Designing a nanobody against Halomonas Cas2

The target is the CRISPR-associated endonuclease Cas2 from Halomonas: MAVTGVNWLVCYDIRDSRRLRRVHRCCRHWGMPLQRSVFACALKAEDLGVMIEELRSLMDEGEDDVRLYPIEDLANAIIQGTTRLPLMVESLIRMQQQGIVDDDREPEG

The starting nanobody, numbered sequentially along its chain, is: QVQLQESGGGLVQAGGSLRLSCAASGNIFSLLVMGWYRQAPGKEREFVAAIFYGGSTDYADSVKGRFTISRDNAKNTVYLQMNSLKPEDTAVYYCASGDGLYWGQGTQVTVSS

Predicted structure:
């Protein structure tokens, strides 16, 4: 593949509801929700820098926690429980397609 | 599992334009990066363009300035606008996920002189 980028897990814990909404909107622009307050993003190096600056401008460093972890991929992730997340690669848990896909949830936190 | 379905190929005169679409369904994590590749008869498949979920793009030098990739994340659909087409753009065009694991069946683009 000629495309170069790195996958990131973006995780946050935002103490204020207004800041939380804005951080969530930022993350929705750059990536896909995996679970509450956790996003998967594929980012070129330039975009990572832009996203980090955006997140910093939206958070309160004294109260809030934002973390970005580089990952290789989520092909081997194990998913358990009842959730409304986008489906992962089929080699995971053998998730059956019907009734699991839902990416319209409102932010929580 | 991801399903990719291309459409919009066809026959067009040199200098003309064509817009390809790729509808994607299934495991949307593989859709964080989507791209277009092409293969002319007797040649190896080559990269054309890619687009990241956030909108950043990459292009092969041979198509820069003539082709534009875009995506509609709400529809899980990727587009390739091809302008100023040349006979050497003739190929089967494939939509692919950025991890290289999923490919469409391809759509033929033929540019006549």
């Amino acid at each position: 593949m000629a495309v170069t980028g790195v996958n990131w897990l973006v995780c946050y814990d935002i103490r204020d509801s207004r800041r939380l909404r804005r951080v969530h909107r930022c993350c929705r622009h750059w990536g896909m929700p995996l679970q509450r307050s956790v996003f998967a993003c594929a980012l070129k190096a330039e975009d990572l820098g832009v996203m980090i600056e955006e997140l910093r401008s939206l958070m309160d460093e004294g109260e809030d926690d934002v973390r970005l972890y580089p990952i290789e991929d989520l092909a081997n992730a194990i998913i358990q429980g009842t959730t409304r997340l986008p489906l992962m690669v089929e080699s995971l848990i053998r998730m059956q397609q019907q009734g699991i896909v839902d990416d319209d949830r409102e932010p929580e936190g | 599992q991801v399903q990719l379905q291309e459409s919009g190929g066809g026959l067009v005169q040199a200098g003309g334009s064509l817009r390809l679409s790729c509808a994607a369904s299934g495991n949307i994590f593989s859709l964080l990066v989507m791209g277009w590749y092409r293969q002319a008869p007797g040649k190896e498949r080559e990269f054309v363009a890619a687009i990241f979920y956030g909108g950043s793009t990459d292009y092969a030098d041979s198509v820069k300035g003539r082709f534009t990739i875009s995506r509609d994340n709400a529809k899980n659909t990727v587009y390739l606008q091809m302008n100023s087409l040349k006979p050497e753009d003739t190929a089967v065009y494939y939509c692919a996920s950025g991890d290289g694991l999923y490919w469409g069946q391809g759509t033929q683009v033929t540019v006549s002189s």

All structures and binding outcomes here are computational predictions, not measurements.

The first trial makes Y53F and G54D in the binder's CDR2, and predicted binding is much weaker. In the parent, Y53 rests against target G31 and M32, while G54 grazes target H29 and W30. The variant cannot be placed reliably. Putting a charged side chain where the loop had none may be costly, but the lost tyrosine hydroxyl is also a candidate.

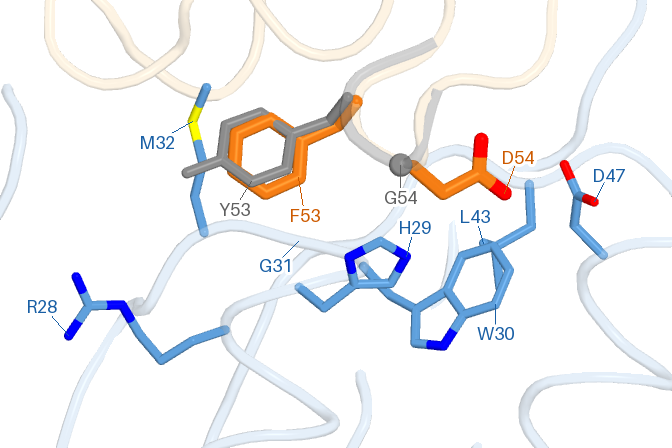
Y53F and G54D near target H29, W30, G31 and M32, with old side chains in gray, new ones in orange and target residues in blue. Each close-up shows one of several predicted models, with close polar atoms joined by dashes; the discussion ignores those that don't recur across predictions.

Trial 2 pairs L31S in CDR1 with Y102L in CDR3. Predicted affinity decreases. Binder L31 only brushes target M32 and Y102 has no lasting contact, yet the variant's pose is uncertain. The contacts do not explain the loss.

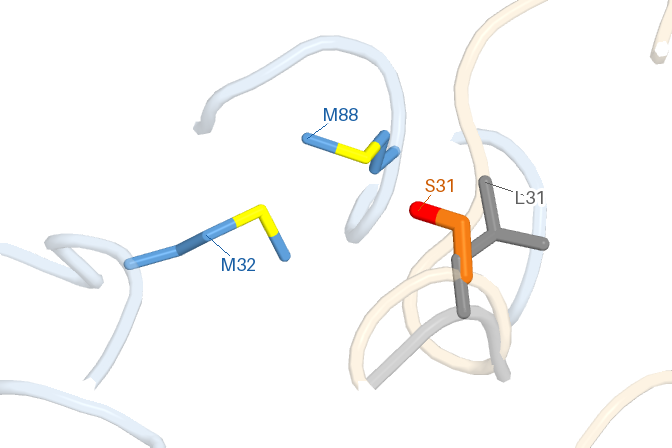
L31S beside target M32 and M88.

With L32T and G98T in trial 3, predicted binding is far weaker. Binder L32 lies on target M32, A40 and A42, a nonpolar patch that plausibly suits leucine better than a shorter, polar threonine. Binder G98 has no steady contact, though a branched residue there could constrain CDR3. No dependable pose emerges, and the starting design remains the parent.

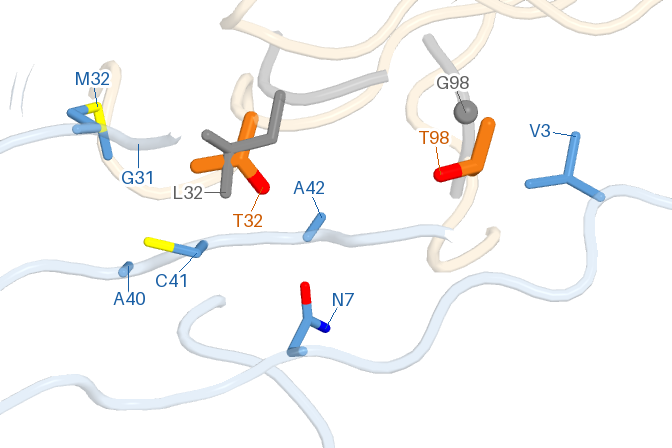
L32T and G98T, with target V3, M32, A40 and A42.

Trial 4 combines L31I and F52T, and predicted affinity decreases sharply. The binder's F52 ring, in CDR2, covers target V3, G5, A42, L43 and K44. Threonine is too small to span that surface, which seems a likelier cause than the leucine-to-isoleucine swap at the edge. The variant has no reliable placement to check this against.

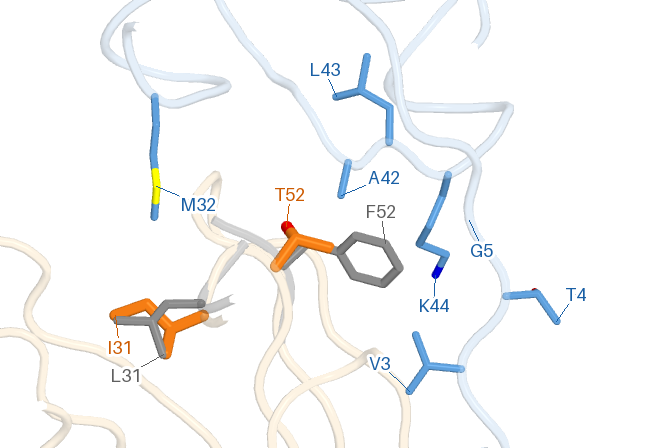
F52T and L31I, with target V3, G5, M32, A42, L43 and K44.

L32G, G54D and D99N make up trial 5. Predicted binding is much weaker, with no settled pose. Glycine at binder position 32 removes the side chain that met target M32, A40 and A42, and aspartate again goes in near target H29 and W30. Either could be enough. Binder D99 has no steady contact in this parent.

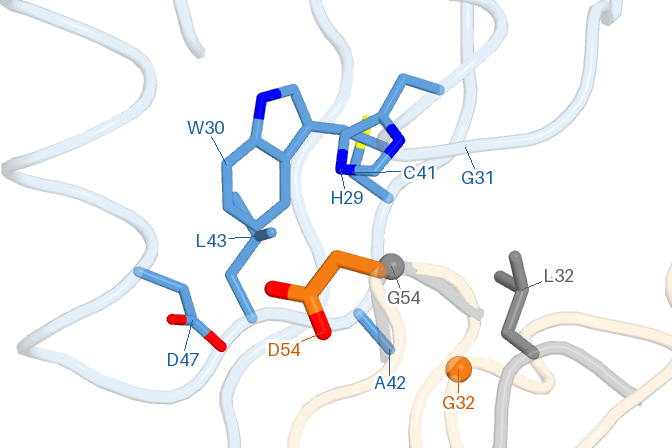
L32G and G54D, with target H29, W30, G31 and A42.

In trial 6, L31F and L32F give a large decrease in predicted affinity and an uncertain pose. Both CDR1 residues stay hydrophobic, so that property alone is not sufficient. A rigid ring may fit poorly where binder L32 sat against target M32, A40 and A42, although the neighbouring mutation could contribute.

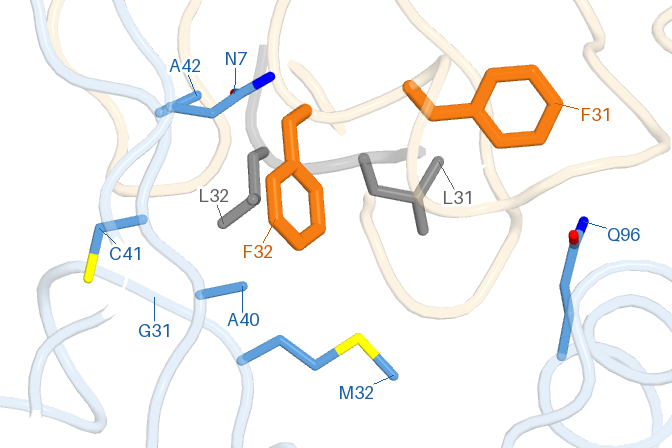
L32F and L31F, with target G31, M32, A40 and A42.

Trial 7 tries L31V with G54N, and predicted binding is far weaker. The parent has only light contacts here, binder L31 with target M32 and G54 with target H29 and W30, and the variant cannot be positioned with confidence. Asparagine is neutral, so if position 54 is responsible, size or backbone geometry may matter more than charge.

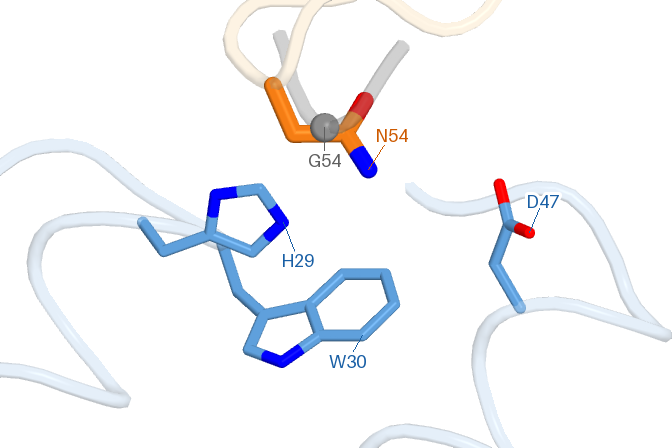
G54N near target H29, W30 and D47.

F29R and L32I follow in trial 8, where predicted affinity decreases steeply. Binder F29 lies against target A40 and L74, a hydrophobic surface with little to offer a charged arginine. Isoleucine at binder position 32 keeps leucine's volume but branches closer to the backbone. Both CDR1 contacts are altered at once, and no clear pose survives.

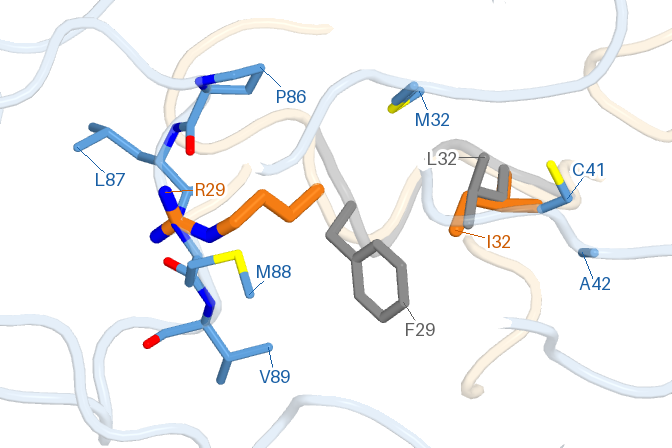
L32I and F29R, with target M32, A42, L87 and V89.

Trial 9 makes F29Y and L32W. Predicted binding is much weaker, again without a trustworthy pose. Tyrosine brings a hydroxyl to the ring that met target A40 and L74, and tryptophan needs much more room than leucine near target A42. The shared failures suggest that binder position 32 is selective for shape, though it never changes alone.

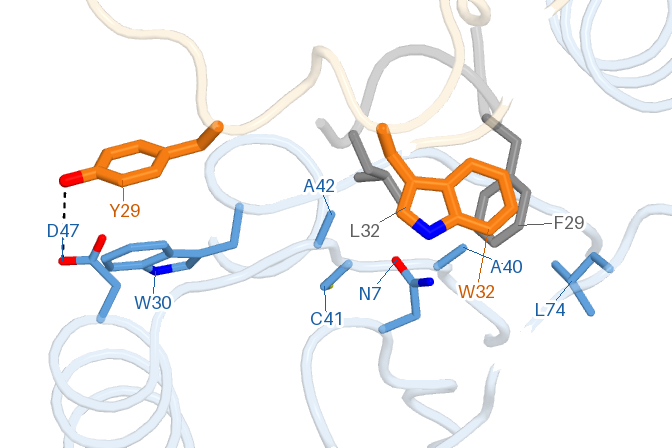
L32W and F29Y, with target A40, C41, A42 and L74.

In trial 10, F52Y and Y53F make predicted binding stronger. Binder Y52 keeps the ring against target G5, A42 and K44 and adds hydrogen bonds to the backbone of target T4 and G5. Binder F53 retains target G31 and M32 and extends to H29 and W30. The pose shifts, and binder L32 loses target A42. A hydroxyl suits the exposed backbone of the target's N-terminal segment, but either mutation may supply the gain. Since F53 is tolerated here, G54D looks the likelier problem in trial 1. This variant becomes the parent.

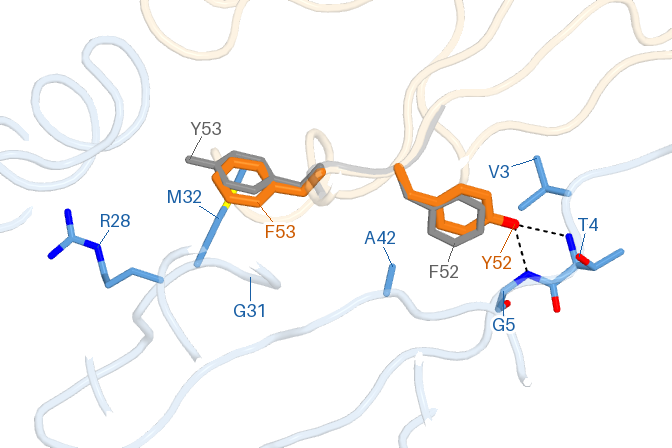
F52Y and Y53F, with target T4, G5, G31, M32 and A42.

Trial 11 introduces N27Y, I28T and L31F in CDR1, and predicted affinity increases. Binder N27 had no steady contact, whereas Y27 lies against target M32 and V89 and hydrogen-bonds to the backbone of target P33. Binder T28 has a lighter contact with target M32 than isoleucine did, and F31 makes no lasting contact. As the pose shifts, binder F29 gains target M32 and P33. The benefit could come from the tyrosine or from reseating the loop. All three mutations are carried forward, and the tolerance of F31 points toward L32F as the trouble in trial 6.

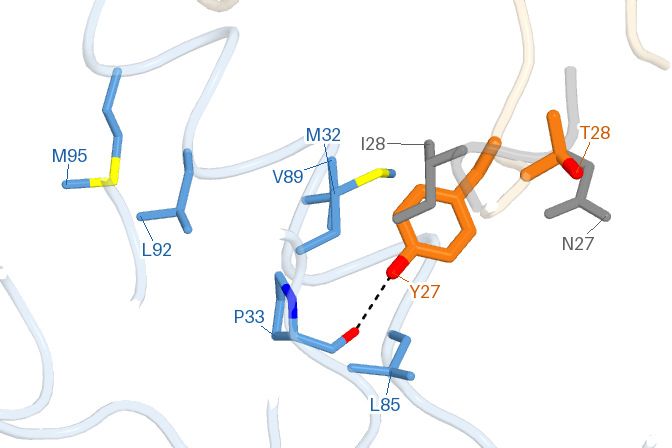
N27Y and I28T, with target M32, P33 and V89.

With F29Y and G54L in trial 12, predicted binding is far weaker and the pose is unresolved. Binder F29 now sits among target M32, P33, L34, A40 and L74, where a hydroxyl may be hard to bury. Leucine also adds bulk at binder position 54, beside target H29 and W30. Both positions have featured in earlier losses, so the blame cannot be assigned.

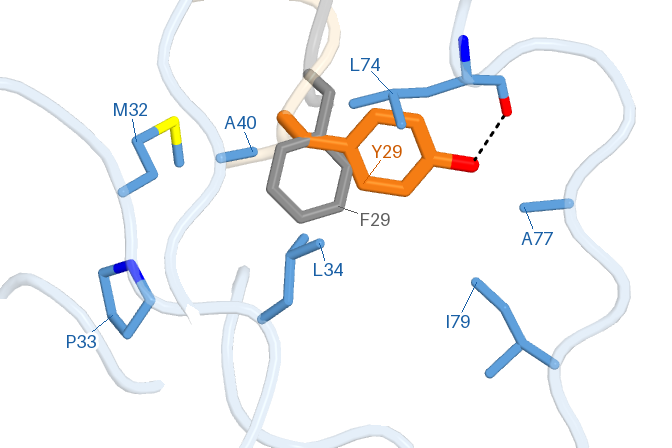
F29Y among target M32, P33, L34, A40 and L74.

Trial 13 combines Y27N, G54D and D58N. Predicted affinity decreases greatly, and no reliable pose is found. The binder gives up the ring that met target M32 and V89, takes aspartate at position 54 again, and loses the charge that D58 used for a salt bridge with target K44. Any of these could matter.

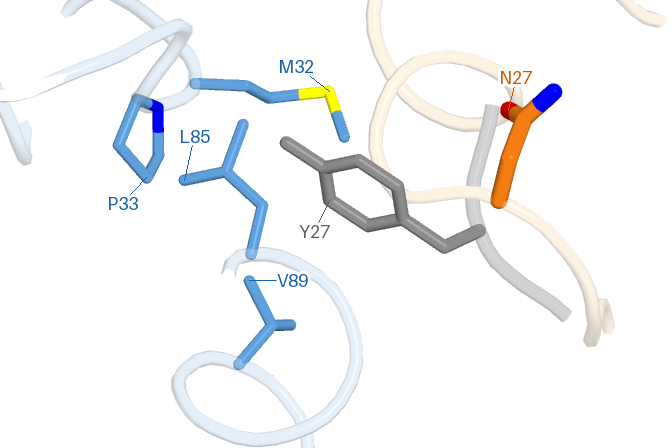
Y27N, with target M32, P33, L85 and V89.

Y27N, F53Y and G54S in trial 14 leave predicted binding about the same, and the parent stays. Binder N27 loses the tyrosine's contacts and only skims target L87. Binder Y53 holds target G31 and M32 but lets go of H29 and W30, which S54 now rests against. Serine may be compensating, and its small side chain appears acceptable at position 54. Y27 also seems dispensable in this setting, which shifts suspicion in trial 13 toward G54D or D58N.

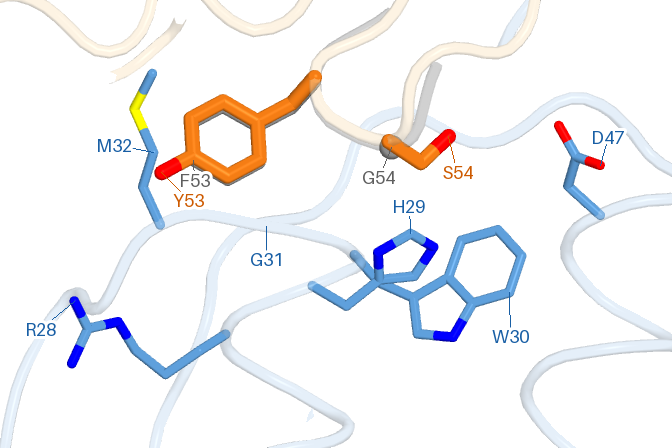
F53Y and G54S, with target H29, W30, G31 and M32.

Trial 15 restores two starting residues through T28I and Y52F, and predicted binding is weaker. Binder F52 covers much the same surface as tyrosine, adding target L43, but cannot hydrogen-bond to the backbone of target T4 and G5. Binder I28 makes only glancing contacts with target M32, L87 and M88, and binder Y27 loses target V89. Together with trial 10, this suggests that the Y52 hydroxyl is useful, although neither trial isolates it.

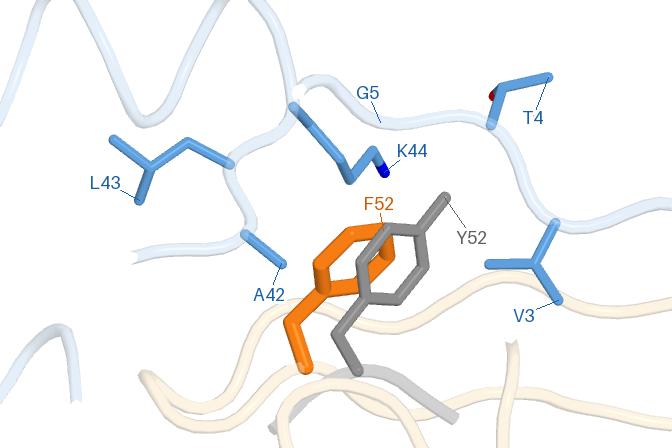
Y52F, with target V3, T4, G5, A42 and K44.

In trial 16, F53Y comes with L101N in CDR3, and predicted affinity increases. Binder Y53 keeps target H29, G31 and M32 but loses W30, while N101 gives up leucine's faint contact with target A75. These local losses do not explain the gain, which may come from the accompanying shift in pose. Binder F29 picks up target V6, binder V33 moves from target V3 to T4, and binder Y27 leaves target V89. Binder Y52 gains a hydrogen bond to the backbone of target V3 and loses the one to G5. Both mutations pass into the new parent.

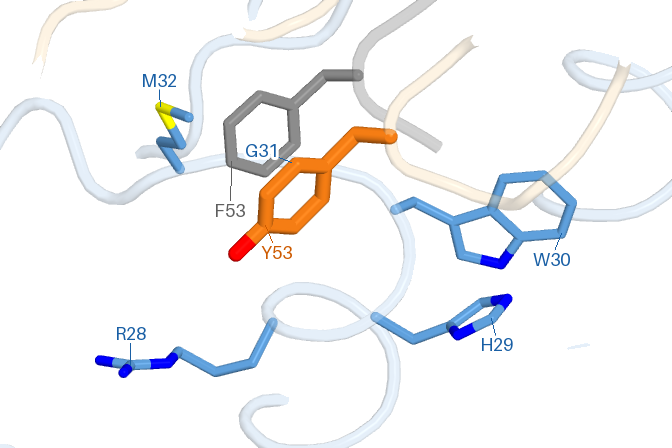
F53Y, with target H29, W30, G31 and M32.

Trial 17 makes V33L and G54M. Predicted binding is much weaker, and the variant has no well-defined pose. Binder V33 sits against target T4, where a longer leucine might crowd the N-terminal segment. Methionine at binder position 54, next to target H29 and W30, fits the pattern that every variant with something larger than serine there fares badly.

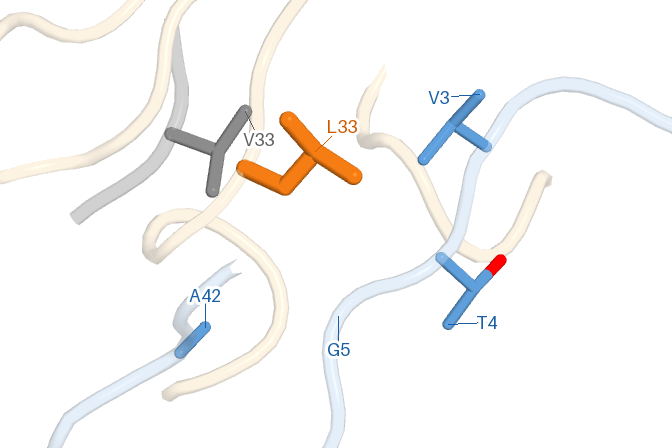
V33L, with target V3, T4, G5 and A42.

Y27K and T28P in trial 18 bring a large decrease in predicted affinity. Binder position 27 has no steady contact before or after, and proline grazes target M32 as threonine did. The pose shifts, however. Binder F29 loses target V6, L32 loses target G31, and V33 returns from target T4 to V3, while Y52 regains hydrogen bonds to the backbone of target T4 and G5. Proline may restrict CDR1 and unseat its hydrophobic residues, but the contacts do not clearly account for so large a loss.

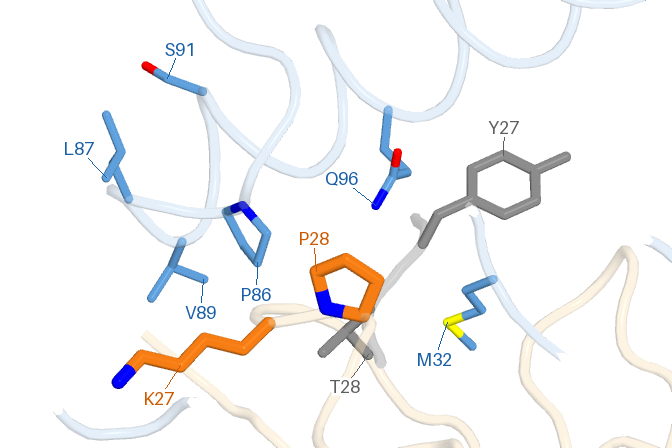
T28P and Y27K, with target M32, L87 and V89.

The best design is the one from trial 16, which differs from the start by N27Y, I28T, L31F, F52Y and L101N. Its predicted binding is much stronger than the start's, and its interface is modelled with confidence. Its sequence is: QVQLQESGGGLVQAGGSLRLSCAASGYTFSFLVMGWYRQAPGKEREFVAAIYYGGSTDYADSVKGRFTISRDNAKNTVYLQMNSLKPEDTAVYYCASGDGNYWGQGTQVTVSS

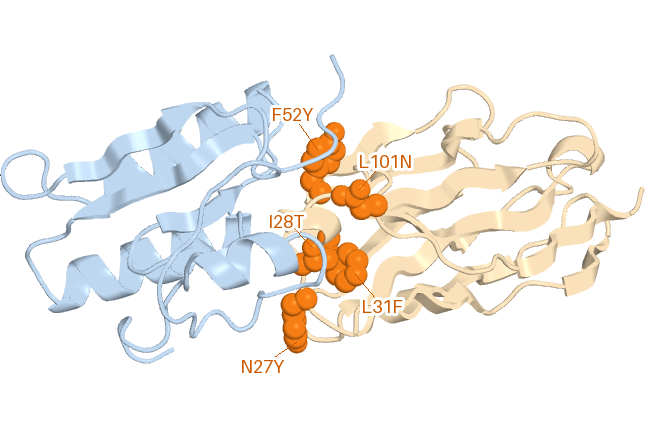
The whole final complex, with the target in pale blue, the binder in pale orange and the side chains that differ from the start as orange spheres.

Against this target, the predictions favor a binder with well-fitted hydrophobic residues in CDR1. Phenylalanine at binder position 29 lies among target V6, M32, P33, L34, A40 and L74. Leucine at binder position 32 meets target G31, M32, A40 and C41, and valine at 33 rests on target T4. Binder positions 27, 28 and 31 make little or no contact in the final pose and may act by shaping the loop.

In CDR2, the predictions favor tyrosine at position 52, with its ring against target V3 and K44 and a hydrogen bond to the N-terminal backbone. Position 53 takes either tyrosine or phenylalanine over target H29, G31 and M32, and position 54 is best kept to glycine or serine. Polar contacts complete the modelled interface and seem worth preserving. Binder S56 hydrogen-bonds to target D47, T57 makes a backbone hydrogen bond with target K44, D58 forms a salt bridge with that lysine, and the backbone of D99 in CDR3 pairs with that of target T4.

The predictions disfavor polar or charged replacements for binder F29, any of the tested substitutes for L32, loss of the ring at 52, side chains larger than serine at 54, and lysine at 27 together with proline at 28. Every trial changes several residues at once, so these preferences are inferred from combinations.